Tuning a minibinder against a glyoxalase-family enzyme

The starting design was a 73-residue minibinder with no well-defined way of sitting on its target, a catechol 2,3-dioxygenase-like lactoylglutathione lyase family enzyme from Chloroflexota. All structures and binding changes described here were computed, and none was observed in an experiment.

Target sequence: MAPDGNGKKQQFNVYLPPDLIREVKHTAVDRGVSLSVFVEQALRTFCHIQGGASSGEGEKGLIPLPIVYVSDLERSLQFYQALGCELVQRQRTGHWIELRMGPARLALHSMETLPEYTDKQRVDLSFESQEPLEIVQERLLAAGIPLERFVTDEAYGYSLGVRDPDGLYIQINYHEPDLYA

Starting binder: MKVIVRKDGKILKSDENAEILANTERSIDIQLRAEGKKFLLFIRSDGTATLFELDENNKPLERYEDVEVELID

Structure prediction before any mutation:
């Protein structure tokens, strides 16, 4: 017997910064959903809680999962962790590592012989920084990561360039908030 | 631009033709060359500075904390 009231919601109280509260409310309105719906979905996503069978968000669409082919999983894991990626899971056979950076996913796949690569591919791997690139640059250097291109002043903000351990070029960008406000 | 970098009052490195890479509210980043070596200098808004020695592939080889910087046009 399925009780007709068992799906009712309960009040959940937290203290949050006022600016975040305003942004959450604004975003829920922009998406055309109630505050409760927006917050529930955000929490389920962040906690990686499988929604009930009726959720369907992960079931309805494709989620991008770029695969970076690497020669040494552990070396590359250390590099992408230094960029801020978090380990999500590891295949028990040892050839696959899945990472994330916030809501984005990235996979590392080991191969003895890597596919041919040139810097003029149609797709680039790039990251958007949440902090000024001078801080990022110093942190990457302190972690022993060579910089291919130092912080460069752009009209919209800044960029810098690195290569992963197998030579994949990666641009990191920062959009100065005051330039867009 | 001329840059003189000191540690504990003694000249550590200097470059007559240093290049500013970035100049923001938070820091000034300067590339310099001395004694056939390449360096990256960070000068923060609070006046503190760090100098990195790099190889020709920009790999960090050495780090000097709390350096003193003099900039001369």
């Amino acid at each position: 017997m399925a009780p007709d009231g068992n799906g009712k919601k309960q009040q959940f109280n937290v203290y949050l910064p006022p600016d975040l509260i305003r942004e959450v409310k604004h975003t829920a309105v922009d998406r055309g959903v109630s505050l409760s719906v927006f917050v529930e979905q955000a929490l389920r996503t962040f906690c990686h809680i499988q929604g009930g069978a009726s959720s369907g968000e992960g079931e309805k669409g494709l989620i991008p999962l770029p695969i970076v082919y690497v020669s040494d999983l552990e070396r590359s894991l250390q590099f992408y962790q230094a960029l801020g990626c978090e380990l999500v899971q590891r295949q028990r056979t040892g050839h696959w590592i899945e990472l994330r950076m916030g809501p984005a996913r990235l996979a590392l796949h080991s191969m003895e012989t890597l596919p041919e690569y040139t810097d003029k591919q149609r797709v680039d791997l790039s990251f958007e920084s949440q902090e000024p690139l001078e801080i990022v640059q110093e942190r990457l250097l302190a972690a022993g990561i060579p910089l291919e291109r130092f912080v460069t002043d752009e009209a919209y903000g800044y960029s810098l360039g690195v290569r992963d351990p197998d030579g994949l070029y990666i641009q990191i960008n920062y959009h100065e908030p005051d330039l867009y406000a | 631009m001329k840059v003189i970098v000191r540690k504990d009052g003694k000249i550590l490195k200097s470059d007559e033709n240093a290049e500013i890479l970035a100049n923001t509210e938070r820091s000034i980043d300067i590339q310099l060359r001395a004694e056939g070596k390449k360096f990256l200098l960070f000068i923060r808004s609070d006046g503190t500075a760090t100098l990195f020695e790099l190889d020709e592939n920009n790999k960090p080889l050495e780090r000097y904390e709390d350096v003193e910087v003099e900039l001369i046009d």

Each variant was built from and compared with the baseline, meaning the best design up to that point. Mutations always refer to the binder.

R26P was expected to weaken binding. It replaced a long, positively charged arginine in a binder loop with a rigid proline. Neither version settled reliably onto the target, so there were no contacts to explain the difference. The starting design remained the baseline.

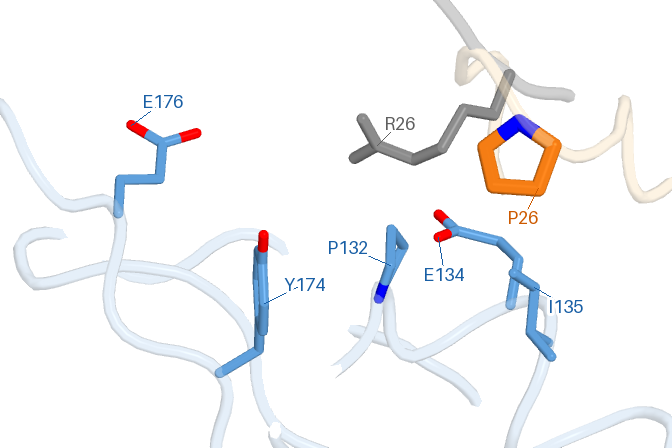
R26P near target Pro132, Glu134 and Glu176, with the old side chain in gray, the new one in orange and target residues in blue. In every panel, a dashed line is a polar contact in that particular model; some don't hold up in repeat predictions, and the text doesn't count them.

The binder with N58E was predicted to outbind the baseline, and the mutation was carried forward. The complex now had a well-defined arrangement, in which the new loop glutamate only grazed target Leu141, Pro146 and Leu147. Such light contact with nonpolar residues did not explain the gain, but the rest of the interface could now be examined.

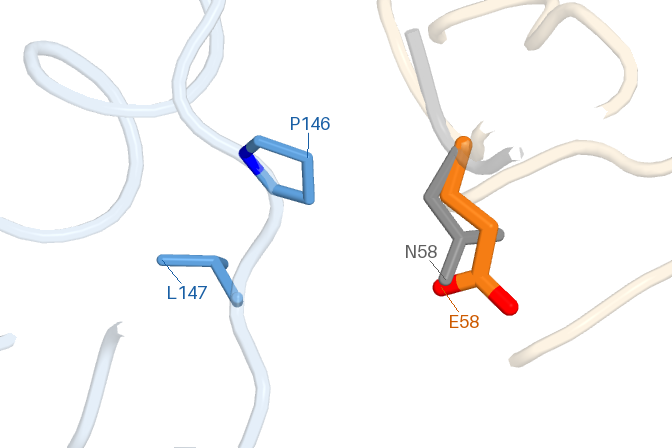
N58E near target Pro146 and Leu147, with the two designs superposed.

For the R26V variant, the modelled interface bound far worse. In the baseline, binder Arg26 lay against target Pro132 and Glu134 and formed salt bridges with Glu134 and Glu176. A short, neutral valine could offer nothing to those two acids, which probably explained why the binder lost its defined placement.

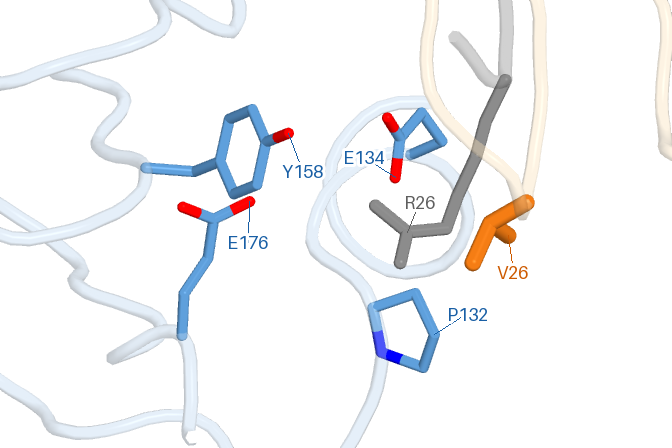
R26V with target Pro132, Glu134, Tyr158 and Glu176.

Following N57H, the complex showed essentially unchanged predicted binding. Both asparagine and histidine at this binder loop position just brushed target Pro146, suggesting that little depended on either side chain. The baseline kept Asn57.

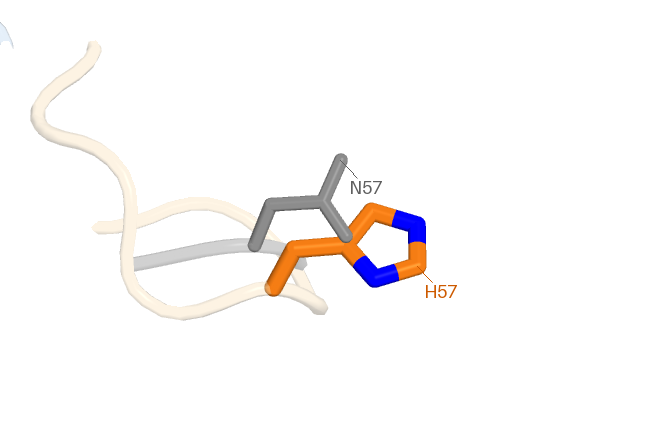
N57H, with no target residue near enough to be drawn.

When R44I was introduced, computed binding weakened sharply. Arg44, on the binder's fifth strand, had formed a salt bridge with Glu138 on a target helix. Isoleucine cannot pair with a carboxylate, and the variant had no dependable position on the target. This pointed to a second important pairing of a binder arginine with a target acid.

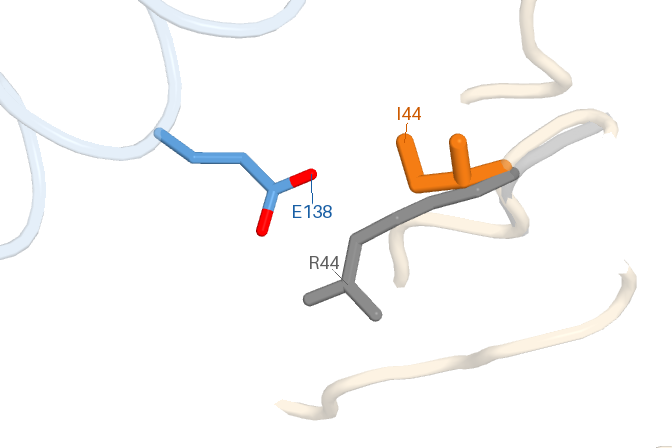
R44I and target Glu138, with the two designs superposed.

F42H: predicted binding fell far below the baseline. Phe42, on the same binder strand, had rested against target Gln137, Glu138, Leu141 and Phe150. Histidine kept a ring, but a smaller and more polar one, and the docking became uncertain. The site seemed to need a broad hydrophobic face to cover the leucine, the phenylalanine and the carbon stems of the polar residues.

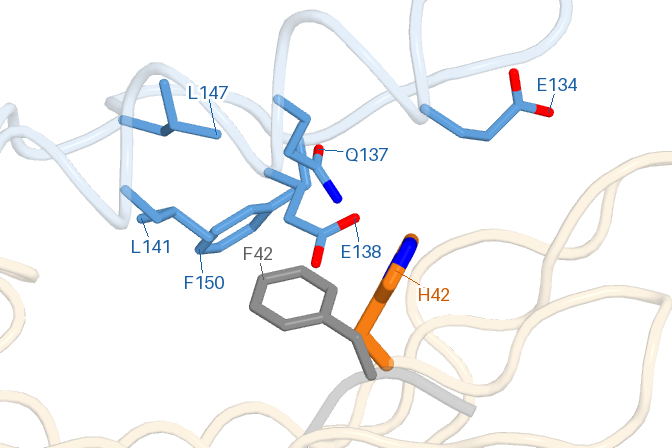
F42H among target residues including Gln137, Glu138, Leu141 and Phe150.

E25N was expected to weaken binding. Glu25, in a binder loop, had sat close to target Glu176, so a neutral asparagine might have relieved repulsion between like charges. Instead the variant lost its clear placement and was dropped. The contacts did not show why.

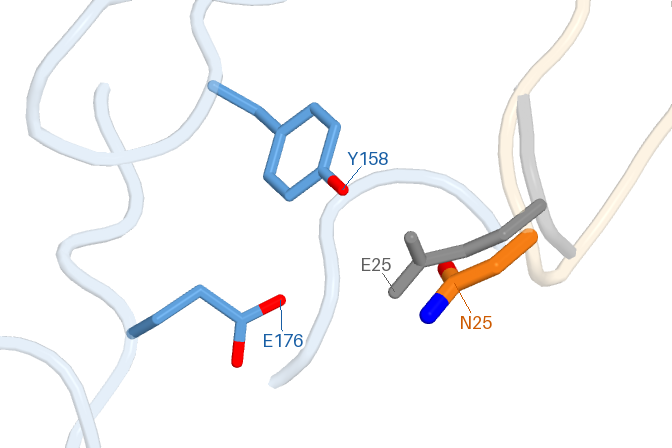
E25N beside target Tyr158 and Glu176.

The binder with R26H was predicted to underperform the baseline by a wide margin, and it found no reliable seat. Histidine is shorter than arginine and mostly uncharged at neutral pH, so it probably could not replace the salt bridges to target Glu134 and Glu176.

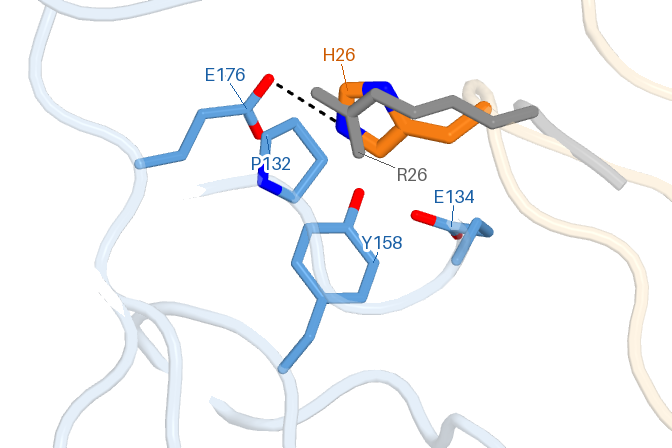
R26H with target Pro132, Glu134, Tyr158 and Glu176.

For the variant combining R26E and L40Q, the modelled interface bound far worse, with no settled arrangement. The first mutation put a negative charge where arginine had bridged two target glutamates. The second put a polar amide on the binder's fifth strand, where Leu40 had leaned on target Phe150. Either could have hurt, and their effects could not be separated.

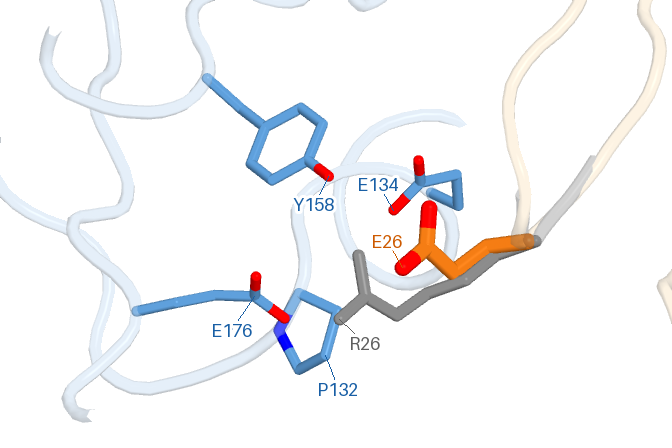
R26E near target Pro132, Glu134, Tyr158 and Glu176, with the two designs superposed.

Following L40I, the complex showed improved predicted binding, and this variant became the baseline. Isoleucine packed against target Phe150, just as leucine had. It preserved the hydrophobic character, and its branching close to the backbone tends to suit β-strands. A steadier strand or a snugger fit was plausible, although the unchanged contact established neither.

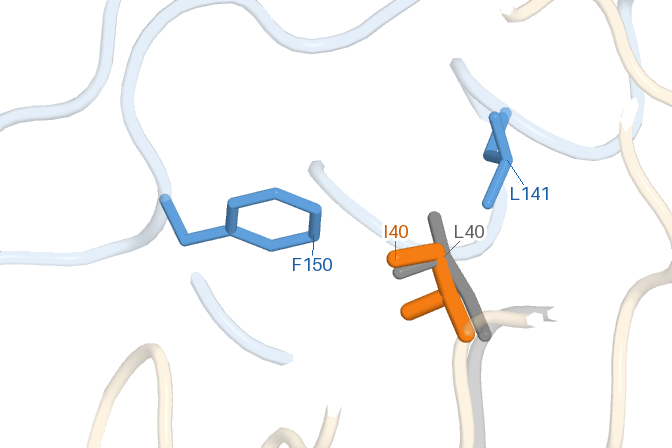
L40I beside target Leu141 and Phe150.

When F42R and F52M were introduced together, computed binding weakened greatly and the binder's position became uncertain. Phe42 had covered target Gln137, Glu138, Leu141 and Phe150, while Phe52, on the binder's sixth strand, had covered Leu141 and Ala142. Swapping these rings for a charged chain and a flexible one probably disrupted the packing around Leu141, though neither mutation could be blamed alone.

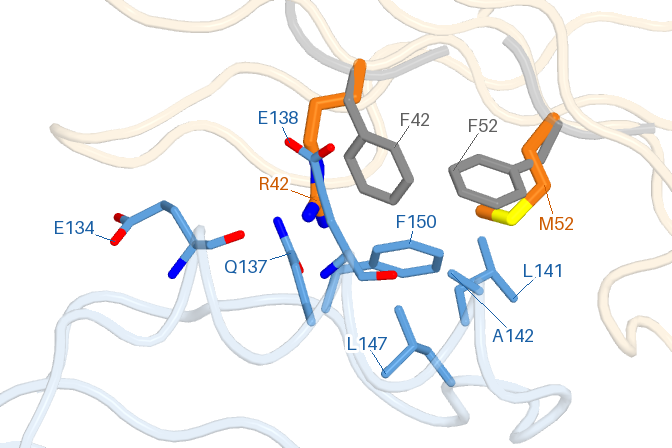
F42R and F52M with target residues including Gln137, Glu138, Leu141, Ala142 and Phe150, with the two designs superposed.

R26K: predicted binding deteriorated steeply against the baseline. Lysine kept the positive charge, yet the defined docking still disappeared. Arginine reaches slightly farther, and its flat guanidinium group donates hydrogen bonds in several directions. That geometry may have been what let it engage target Glu134 and Glu176 together while lying against Pro132.

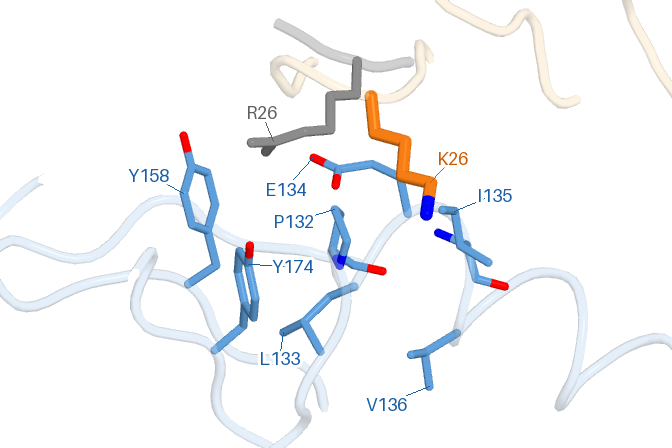
R26K near target residues including Pro132, Glu134 and Tyr158, with the two designs superposed.

L54I was expected to weaken binding, so the baseline kept its leucine. Leu54, on the binder's sixth strand, had packed against target Leu141, whereas isoleucine made no consistent contact with the target. The same swap had helped at position 40, but here moving the branch toward the backbone apparently left the side chain short of its partner.

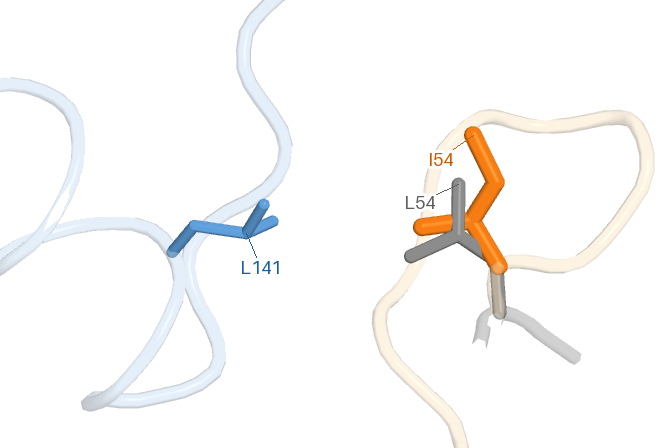
L54I and target Leu141.

The binder with E58N was predicted to outbind the baseline, and it became the new one. This mutation restored the original loop residue. Glu58 had only skimmed target Pro146, while Asn58 hydrogen-bonded to the backbone of Leu147 and packed against Phe150. Elsewhere, binder Leu21 and Asp29 lost contact with Phe150, and Ser27 with Glu134.

An asparagine amide is well suited to an exposed backbone, and the new contacts apparently outweighed the losses. Since glutamate had been favored before Ile40 was present, the preference at position 58 may have depended on the rest of the binder.

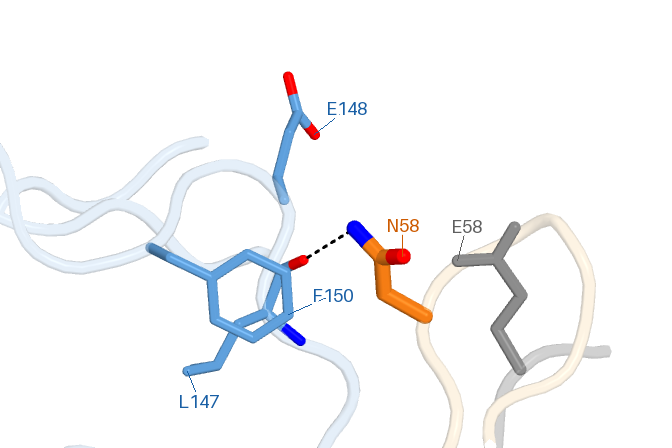
E58N with target Leu147, Glu148 and Phe150.

For the variant combining A22L and Q31P, the modelled interface bound better, and both mutations were kept. On the binder's third strand, Ala22 had hardly reached target Val151, while the larger Leu22 packed against Glu134, Val151 and Thr152. Position 31, on the fourth strand, made no lasting target contact as glutamine or proline.

Binder Leu21 also regained target Phe150, Ser27 regained Glu134, and Asn58 added a backbone-to-backbone hydrogen bond with Leu147. The added leucine packing was the most direct explanation, but an indirect effect of the proline could not be excluded.

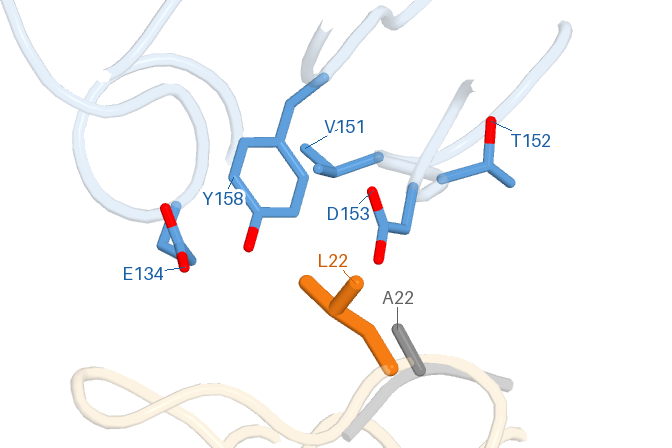
A22L with target Glu134, Val151, Thr152, Asp153 and Tyr158.

Following R26Y and F42K together, the complex showed severely impaired predicted binding and no stable placement. Tyrosine could not supply Arg26's salt bridges to target Glu134 and Glu176, and lysine put a charge where Phe42 had packed against Gln137, Glu138 and Leu141. Both positions had been sensitive before, but this variant could not divide the loss between them.

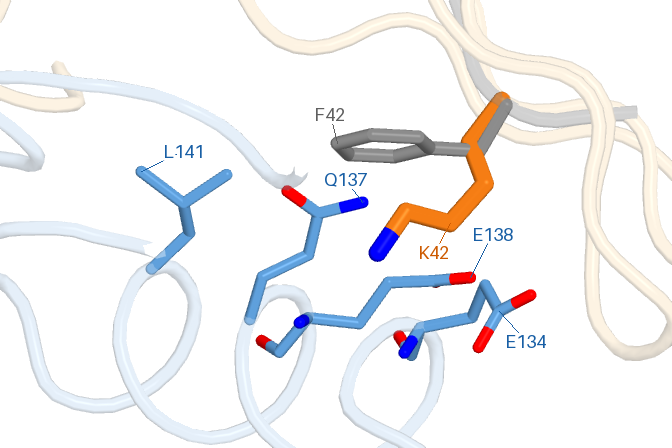
F42K near target Glu134, Gln137, Glu138 and Leu141, with the two designs superposed.

The best design overall carried A22L, Q31P and L40I, with position 58 back at asparagine. It was predicted to bind far better than the start, through a well-defined interface.

Final binder: MKVIVRKDGKILKSDENAEILLNTERSIDIPLRAEGKKFILFIRSDGTATLFELDENNKPLERYEDVEVELID

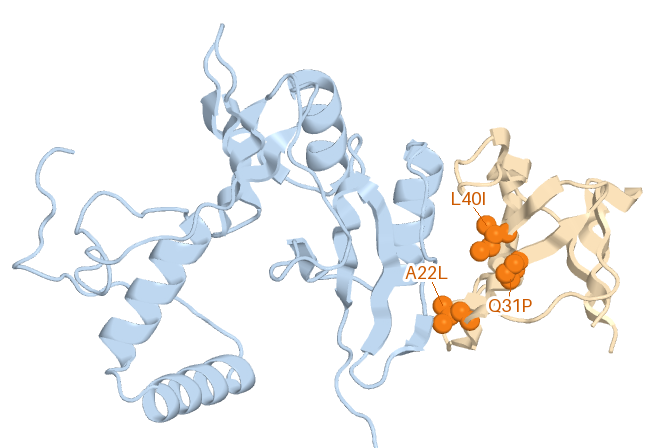
The whole final complex, with the target in pale blue, the binder in pale orange and side chains that differ from the start as orange spheres.

For this target, the predictions favored hydrophobic packing supported by two arginines. Binder Arg26 paired with target Glu134 and Glu176, and Arg44 with Glu138. The nonpolar surface around target Leu141 and Phe150 was covered by binder Phe42, Phe52, Ile40, Leu54 and Leu21, with Leu22 extending the packing to Val151 and Thr152. Isoleucine was preferred at position 40 and leucine at 54.

Small polar binder residues completed the modelled interface. Asn58 hydrogen-bonded to the backbone of target Leu147, Thr24 to Glu134 and Asp29 to Gln137, although the last two were never varied. The predictions argued against replacing either arginine, even with lysine at 26, and against polar or charged residues at 42. They also favored keeping Glu25 over asparagine, despite the like charge beside it.